Antibody recognition of S-adenosylmethionine decarboxylase proenzyme from Bacillota

Target sequence: MAYSTYGRHITMDLREVAFEKLNDVRFLKEVMYEAAAQCGATVVGESFVQFSPQGVTGVLVLSESHLSIHTYPEEGFAAIDCYTCGYTVDPAVACDYLKAALGGRVVGYRALRRGSGAIEDLTTLHLAAANN

Starting Fv, numbered sequentially along each chain (H: marks heavy-chain residues, L: light-chain residues, and target residues are unprefixed): VH: EVQLVESGGGLVQPGGSLRLSCAASGFDVIDDYMNWVRQAPGKGLEWVSYIFLLSTRSYYADSVKGRFTISRDNAKNSLYLQMNSLRAEDTAVYYCARRGSGSSSPGDFGHWGQGTLVTVSS VL: DIQLTQSPSSLSASVGDRVTITCQASQDIDDYLNWYQQKPGKAPKLLIYDASKLQTGVPSRFSGSGSGTDFTFTISSLQPEDIATYYCQQDDVGTPSTFGGGTKVEIK

Predicted structure:
Amino acid sequence: MAYSTYGRHITMDLREVAFEKLNDVRFLKEVMYEAAAQCGATVVGESFVQFSPQGVTGVLVLSESHLSIHTYPEEGFAAIDCYTCGYTVDPAVACDYLKAALGGRVVGYRALRRGSGAIEDLTTLHLAAANN
Amino acid sequence: EVQLVESGGGLVQPGGSLRLSCAASGFDVIDDYMNWVRQAPGKGLEWVSYIFLLSTRSYYADSVKGRFTISRDNAKNSLYLQMNSLRAEDTAVYYCARRGSGSSSPGDFGHWGQGTLVTVSS
Amino acid sequence: DIQLTQSPSSLSASVGDRVTITCQASQDIDDYLNWYQQKPGKAPKLLIYDASKLQTGVPSRFSGSGSGTDFTFTISSLQPEDIATYYCQQDDVGTPSTFGGGTKVEIK
């Protein structure tokens, strides 16, 4: 099995998410760990910060790369990104779980293929598949 | 108000099977962190299994892995524990427990049912 | 699994006494430690969550402190209705939950 630089990267922005969800560092850590588990990723490290007066930044370091979130509870807004290396862990699975757990409305989404020298935008194909 | 009611306990022989149920009201089981916890007579508390919100993934204590299966039925708002290959050391009161996080009503941390007794004896 | 060492296993105290129970984790669990009260024949009742936060409806004589590996539960003035067994529980993210061995509290 050849080693490769192939990766998939999803960025997803949510609005209309409940303030108390976005300002709860323990809740966000719990749902991010479950999102990683749902897609079959292995967590090898983490960094989560609860800001004053509100807001959370969290990153899980995965064997397969990372999952991150940045929240603005006063705006009902979360910026999420999930990058996974290789072919076996699908970042869309993690993002789908996070959307379901957080709720709200997707207001931004990009699905990218990386590692071949060009960054390929596959968003249209991803959205067509997700809407099935 | 939040209520959890366990049922399905009873006397069973070693190697037998039993299915425990937990009927929930006052919240939706899909939205919360649901657990089974047991307590052998005269002993301390032992976590058995949990299932996390919106997840089909389940987690088990080593002592029950491969023998017990946690599940939920969101339409019936119920949690289940299927117990197979029962052993004498599985004798305990089994509690259904909720630990809300991020989606709970104020003051709704740590709700427990009354427990159901499982006795595994020849 | 994260092991919790709870001390003492039992104690006797007079009404009005300050009671202290300790719980030590085998690894850093931040503040993800809970305290429960259990009376004979009853389900456990959550008193303290996230090391120091008082559950709604719990009297203010109950308190908790600590983080990392060393945690303390305190009853500032023991009352007759506080006779029970007390348990700590770690609930760290990404690991199976575990309970301490319990502390039986009795009145002298």

Every structure and outcome here is computed, so each verdict rests on a prediction and none on an assay.

1. Predicted affinity class for H:L54M, H:R57S and L:Y32F: compromised. In the starting design, H:L54 rests on A100 and A101, H:R57 lies along A37 and Q38, and L:Y32 packs against R26 and hydrogen-bonds to K29. Phenylalanine cannot make that bond and serine has little reach, but the candidate has no reliable pose in which to check either loss. The starting design remains the incumbent.

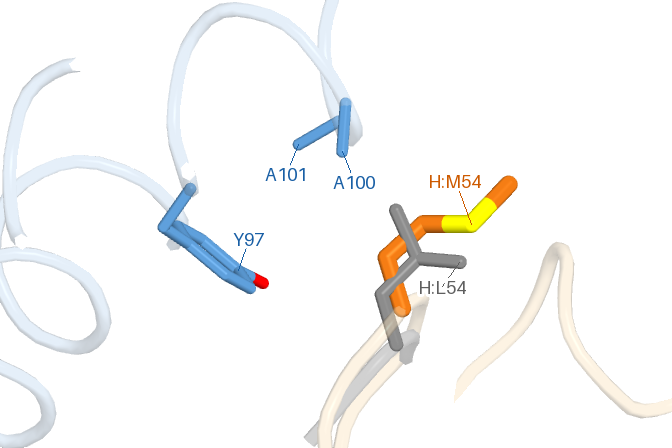
H:L54M beside Y97, A100 and A101, with the old side chain gray, the new one orange and target residues blue. In every panel, a dashed line is a polar contact in that particular model; the text counts only contacts that most of the models share.

2. In the H:F52L, H:R99D, L:D50Y variant, the predicted interaction is weakened. H:F52 normally covers E30, V31, E34 and Y97, while L:D50 forms a salt bridge with R26. Removing the like charge of H:R99 near R26 may fail to repay the loss of that ring and bridge, although the new binding mode is too uncertain to tell.

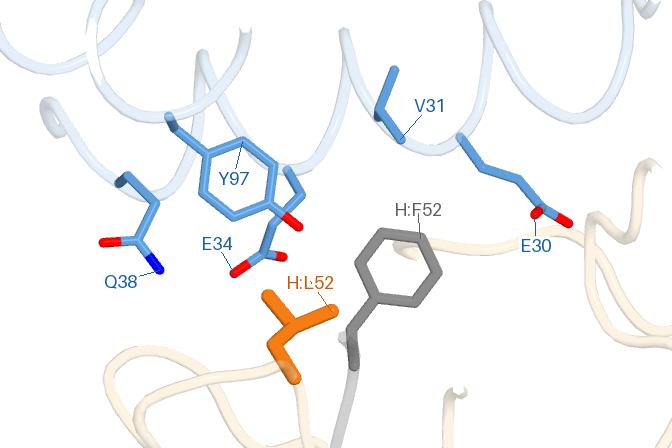
H:F52L laid onto the earlier design's pose, with E30, V31, E34, Q38 and Y97.

3. H:F52Y, H:R57N, L:D50V and L:V93H together make a likely poorer binder than the incumbent. Valine cannot keep the L:D50 salt bridge, and polar groups enter where H:F52 meets V31 and where L:V93 packs against K29, E30 and Y33. With no dependable pose, the cost cannot be divided among the four.

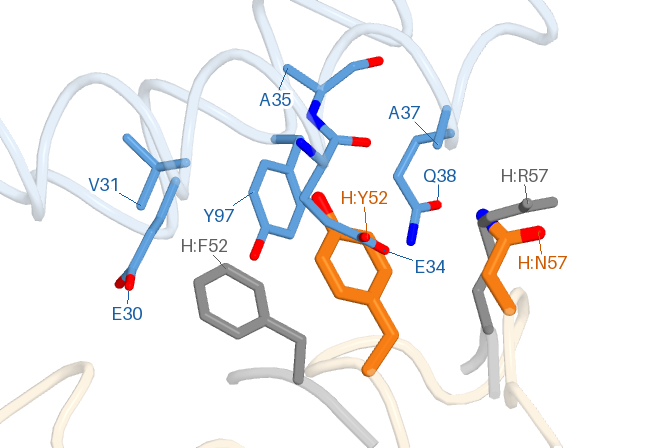
H:F52Y and H:R57N laid onto the earlier design's pose, near E30, V31, E34, A37, Q38 and Y97.

4. Predicted affinity class for H:L54F, H:G102E, L:D91I and L:G94K: compromised. The two glycines only graze the target, but L:D91 holds R26 through both a salt bridge and a backbone hydrogen bond. Losing its charge is a plausible cause, as is changing the fit of H:L54 against the two alanines. The model places this candidate too uncertainly to decide.

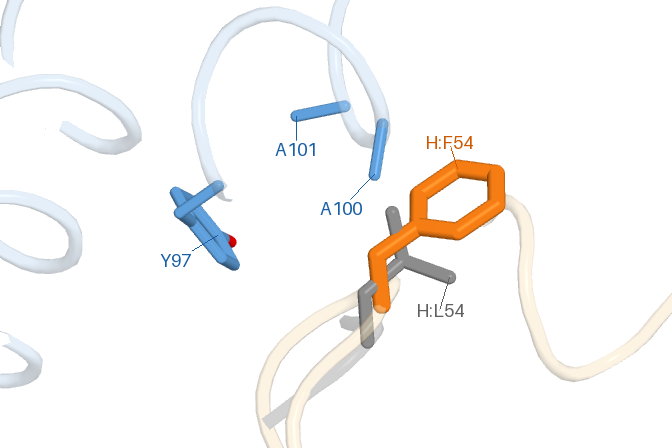
H:L54F next to Y97, A100 and A101.

5. In the H:L54A, H:Y59S, L:G94D variant, the modelled interaction is weakened. Alanine offers A100 and A101 less surface than leucine, serine is probably too short to inherit the H:Y59 hydrogen bond to E34, and aspartate adds a charge near Y33. These remain inferences, since no trustworthy pose emerges. The starting design is still the incumbent.

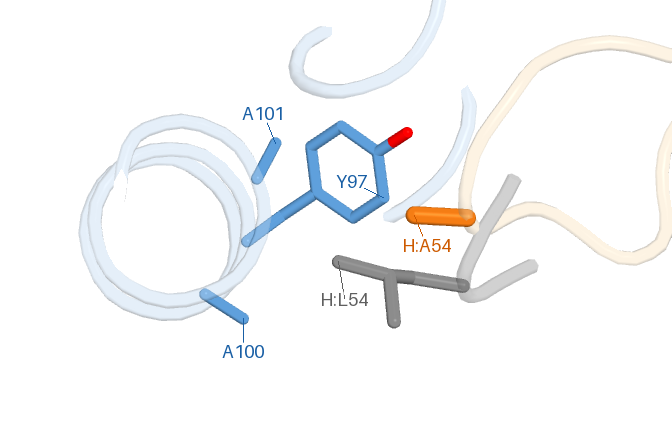
H:L54A with Y97, A100 and A101.

6. H:R57N and H:S101P give a likely far better binder, which becomes the incumbent. H:N57 gives up the arginine's packing and only brushes E34, A37 and Q38. In CDR-H3, H:P101 packs against F27, which the serine hardly reached, and new backbone hydrogen bonds join H:G102 to E30 and H:S103 to D24. The L:Y32 bond to K29 is lost. Proline restricts backbone motion and may hold the loop in a shape that suits the target, though its effect is not separated from that of the asparagine.

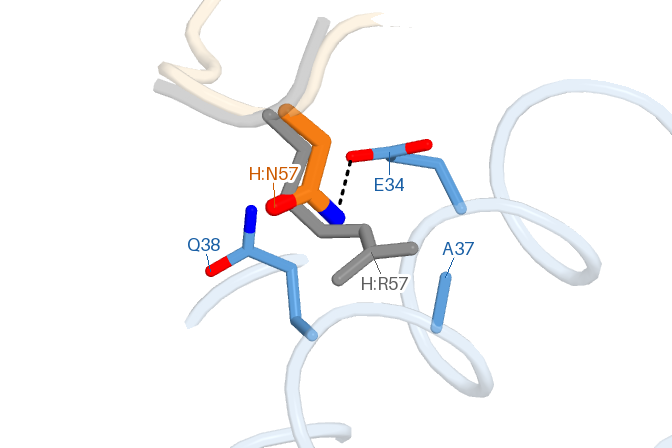
H:R57N alongside E34, A37 and Q38.

7. Predicted affinity class for H:P106A and L:P96L: improved. Neither position, in CDR-H3 and CDR-L3 respectively, touches the target steadily before or after. The one gain is elsewhere, as L:D50 recovers the salt bridge to R26 seen in the starting design. Removing the prolines may let the loops settle differently, but direct contacts do not explain the result. Both substitutions are carried forward.

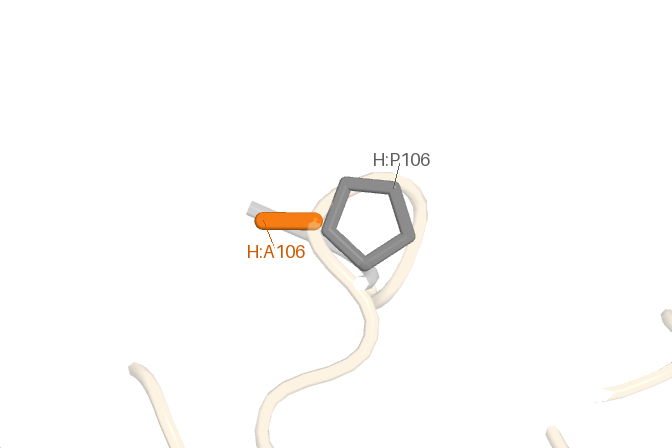
H:P106A, with no target residue close enough to be drawn.

8. In the H:F52Y, H:L53Q, L:D92K, L:V93P variant, the predicted interaction is greatly weakened. In the incumbent, H:F52 covers E30, V31 and E34, H:L53 packs on A101 and bonds to Y97 through the backbone, and L:V93 meets R26, K29, E30 and Y33. L:D92 has no lasting contact. Making two neighboring hydrophobic CDR-H2 residues more polar may be costly, but the candidate lacks a credible pose that could confirm it.

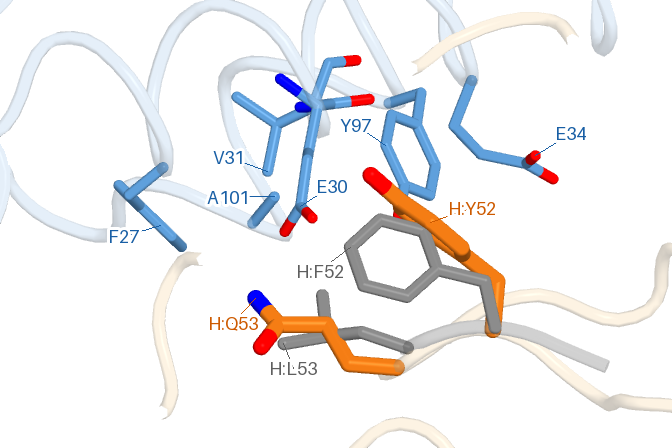
H:F52Y and H:L53Q among F27, E30, V31, E34, Y97 and A101.

9. H:Y33K, H:L53I and L:V93P yield a likely better binder, the new incumbent. H:K33 trades the tyrosine's packing on E30 for a like charge near R26. H:I53 keeps the backbone bond to Y97 but leaves A101. L:P93 retains K29 and E30 while releasing R26 and Y33, and L:Y32 gains packing on K29. These mostly reduced contacts do not account for the improvement. They do show that L:P93 can be accommodated, which shifts suspicion in candidate 8 toward the substitutions that accompanied it.

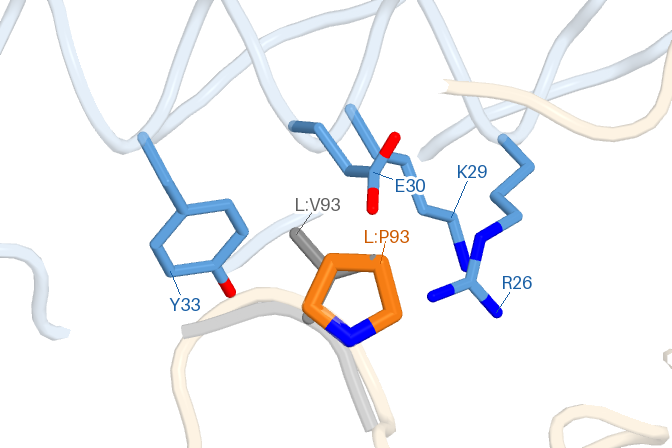
L:V93P with R26, K29, E30 and Y33.

10. Predicted affinity class for H:F52R, H:I53M and L:G94I: severely compromised. Several new contacts appear: H:R52 forms a salt bridge with E34, H:M53 reaches F27 and A101, and L:I94 packs on K29 and Y33. However, position H:52 no longer covers E30 and V31, H:Y59 loses both its bond and its packing with E34, and the L:D30 bridge to K29 breaks. The added contacts appear to displace more valuable ones, with arginine perhaps competing against H:Y59 for the same carboxylate. The incumbent stands.

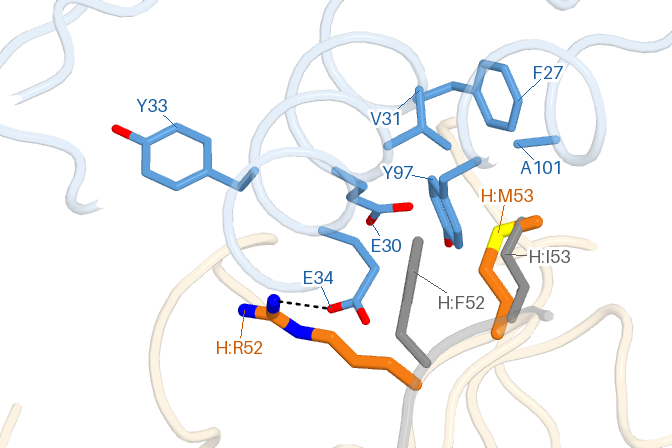
H:I53M and H:F52R near F27, E30, V31, E34, Y97 and A101.

11. In the H:S55F, H:G102L, H:S103W variant, the computed interaction is weakened. H:S55 hydrogen-bonds to E34 and Q38, whereas phenylalanine merely skims Q38. H:L102 and H:W103 both pack on F27, and the tryptophan also meets E20 and K21, but the backbone bonds to E30 and D24 disappear, along with the H:P101 contact on F27. A new salt bridge from H:K33 to E30 does not rescue the candidate. Small residues seem better suited here, probably because they allow the close approach that hydrogen bonding requires.

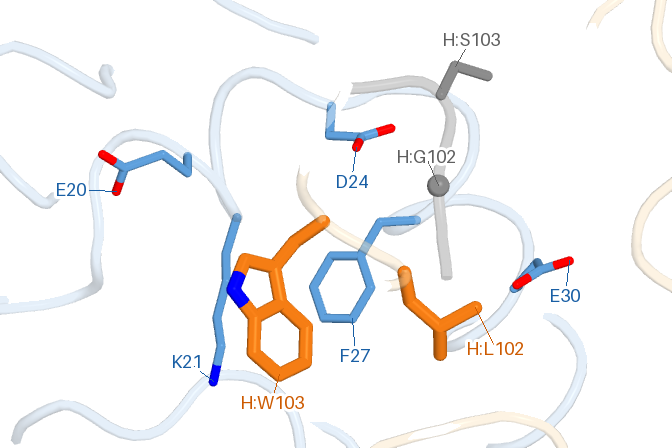
H:S103W and H:G102L, with the old binder laid onto the new pose, beside E20, K21, D24, F27 and E30.

12. L:D30E and L:S52D give a binder likely on par with the incumbent. The longer L:E30 keeps both the salt bridge to K29 and the like-charge approach to E46, so either acid seems to serve. Position L:52 stays clear of steady contact, and L:Y32 loses its packing on K29. The pair is not adopted on this evidence.

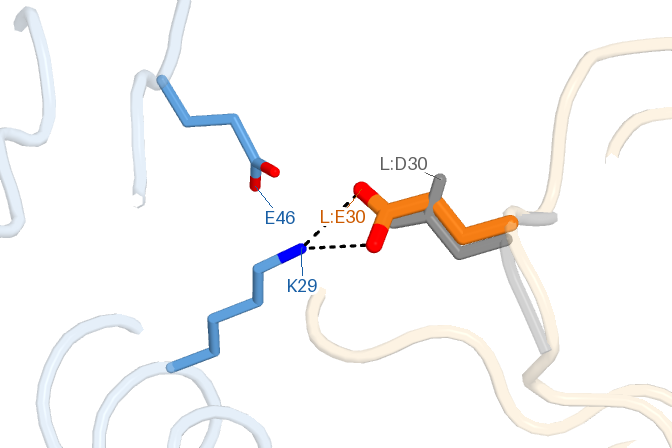
L:D30E with K29 and E46.

13. Predicted affinity class for H:I30D, H:S58G, L:D30E and L:S52D: improved. The light chain behaves as in candidate 12, keeping the K29 bridge and losing the L:Y32 packing on K29. Because that pair alone is neutral, the gain points to one or both heavy-chain substitutions, possibly in concert with it. Neither H:30 nor H:58 has a steady target contact in either form, so the mechanism is unexplained. All four enter the incumbent.

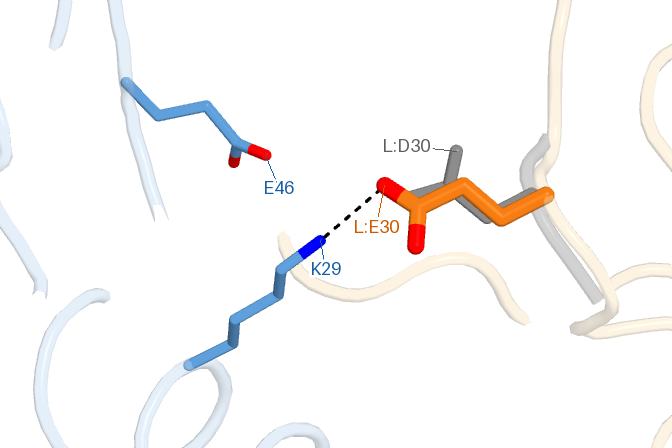
L:D30E shown against K29 and E46.

14. In the H:N57K, L:D91N variant, the predicted interaction is weakened. H:N57 by now hydrogen-bonds to E34, and lysine exchanges this for packing on A37, while H:S55 loses its packing on E34. L:N91 keeps the backbone bond to R26, but a neutral hydrogen bond replaces the salt bridge. H:K33 no longer sits near R26, yet that relief is evidently insufficient. Either substitution could be responsible, and neither is kept.

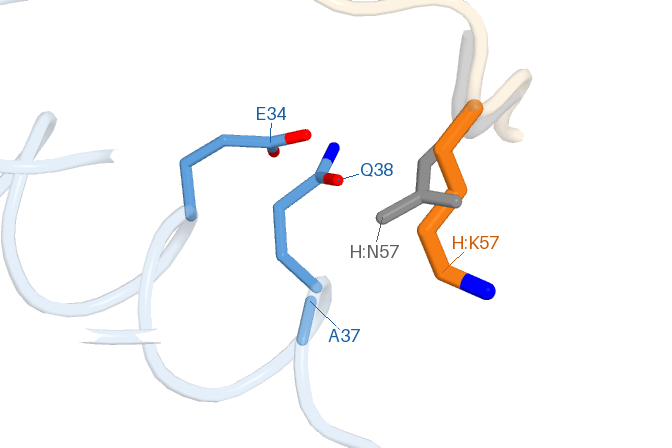
H:N57K near E34, A37 and Q38.

15. H:Y59D and L:E30S produce a likely far poorer binder than the incumbent. H:Y59 both packs against E34 and hydrogen-bonds to it, whereas the short, like-charged aspartate makes no stable contact. The H:N57 bond and H:S55 packing at E34 vanish too, suggesting that these residues support one another. L:S30 escapes the repulsion from E46 but forfeits the K29 bridge. The two losses cannot be weighed separately.

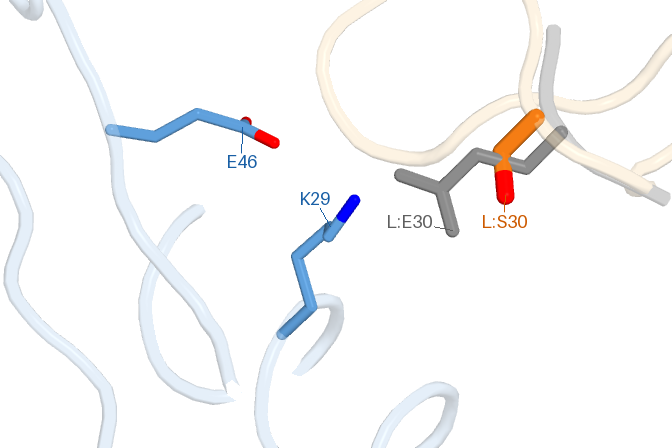
L:E30S beside K29 and E46.

The best design overall is candidate 13, which has a confidently modelled interface and is predicted to bind far better than the starting Fv. It carries H:I30D, H:Y33K, H:L53I, H:R57N, H:S58G, H:S101P, H:P106A, L:D30E, L:S52D, L:V93P and L:P96L.

Final sequence: VH: EVQLVESGGGLVQPGGSLRLSCAASGFDVDDDKMNWVRQAPGKGLEWVSYIFILSTNGYYADSVKGRFTISRDNAKNSLYLQMNSLRAEDTAVYYCARRGPGSSSAGDFGHWGQGTLVTVSS VL: DIQLTQSPSSLSASVGDRVTITCQASQDIEDYLNWYQQKPGKAPKLLIYDADKLQTGVPSRFSGSGSGTDFTFTISSLQPEDIATYYCQQDDPGTLSTFGGGTKVEIK

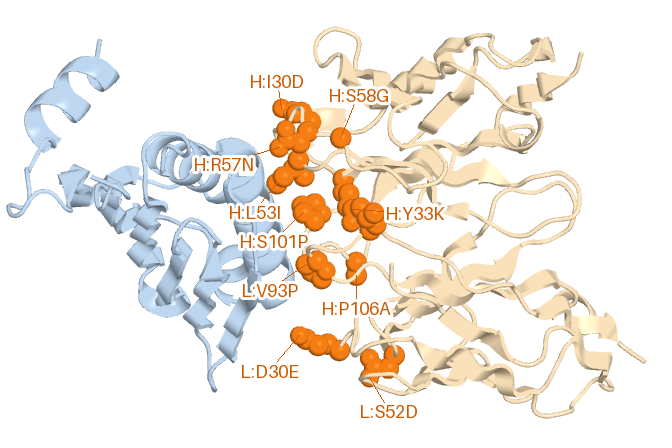
The whole final complex, with the target pale blue, the binder pale orange and side chains that differ from the start as orange spheres.

The predictions favor a binder that follows the helical surface from R26 to Q38, matching its polar groups while covering its nonpolar patches. E34 calls for neutral hydrogen-bond donors, supplied by H:S55, H:N57 and H:Y59. Beside them, H:F52 covers E30, V31 and E34, H:I53 bonds to Y97 through the backbone, and H:L54 rests on A100 and A101. Every candidate that replaces H:F52 or H:L54 fares worse, although always with other substitutions present.

The basic residues call for acids: L:D50 and L:D91 at R26, where L:Y32 also packs, and aspartate or glutamate at L:30 for K29. L:P93 lies against K29 and E30. In CDR-H3, the favored arrangement is H:P101 on F27, followed by the small H:G102, H:S103 and H:S104, whose backbones bond to E30 or D24.

The predictions argue against neutralizing those acids, introducing charge into the group around E34, or exchanging hydrogen bonds for bulk at H:55, H:102 and H:103. Like charges near R26 and E46 are tolerated, and positions outside the contact surface are worth varying, since some predicted gains arise there.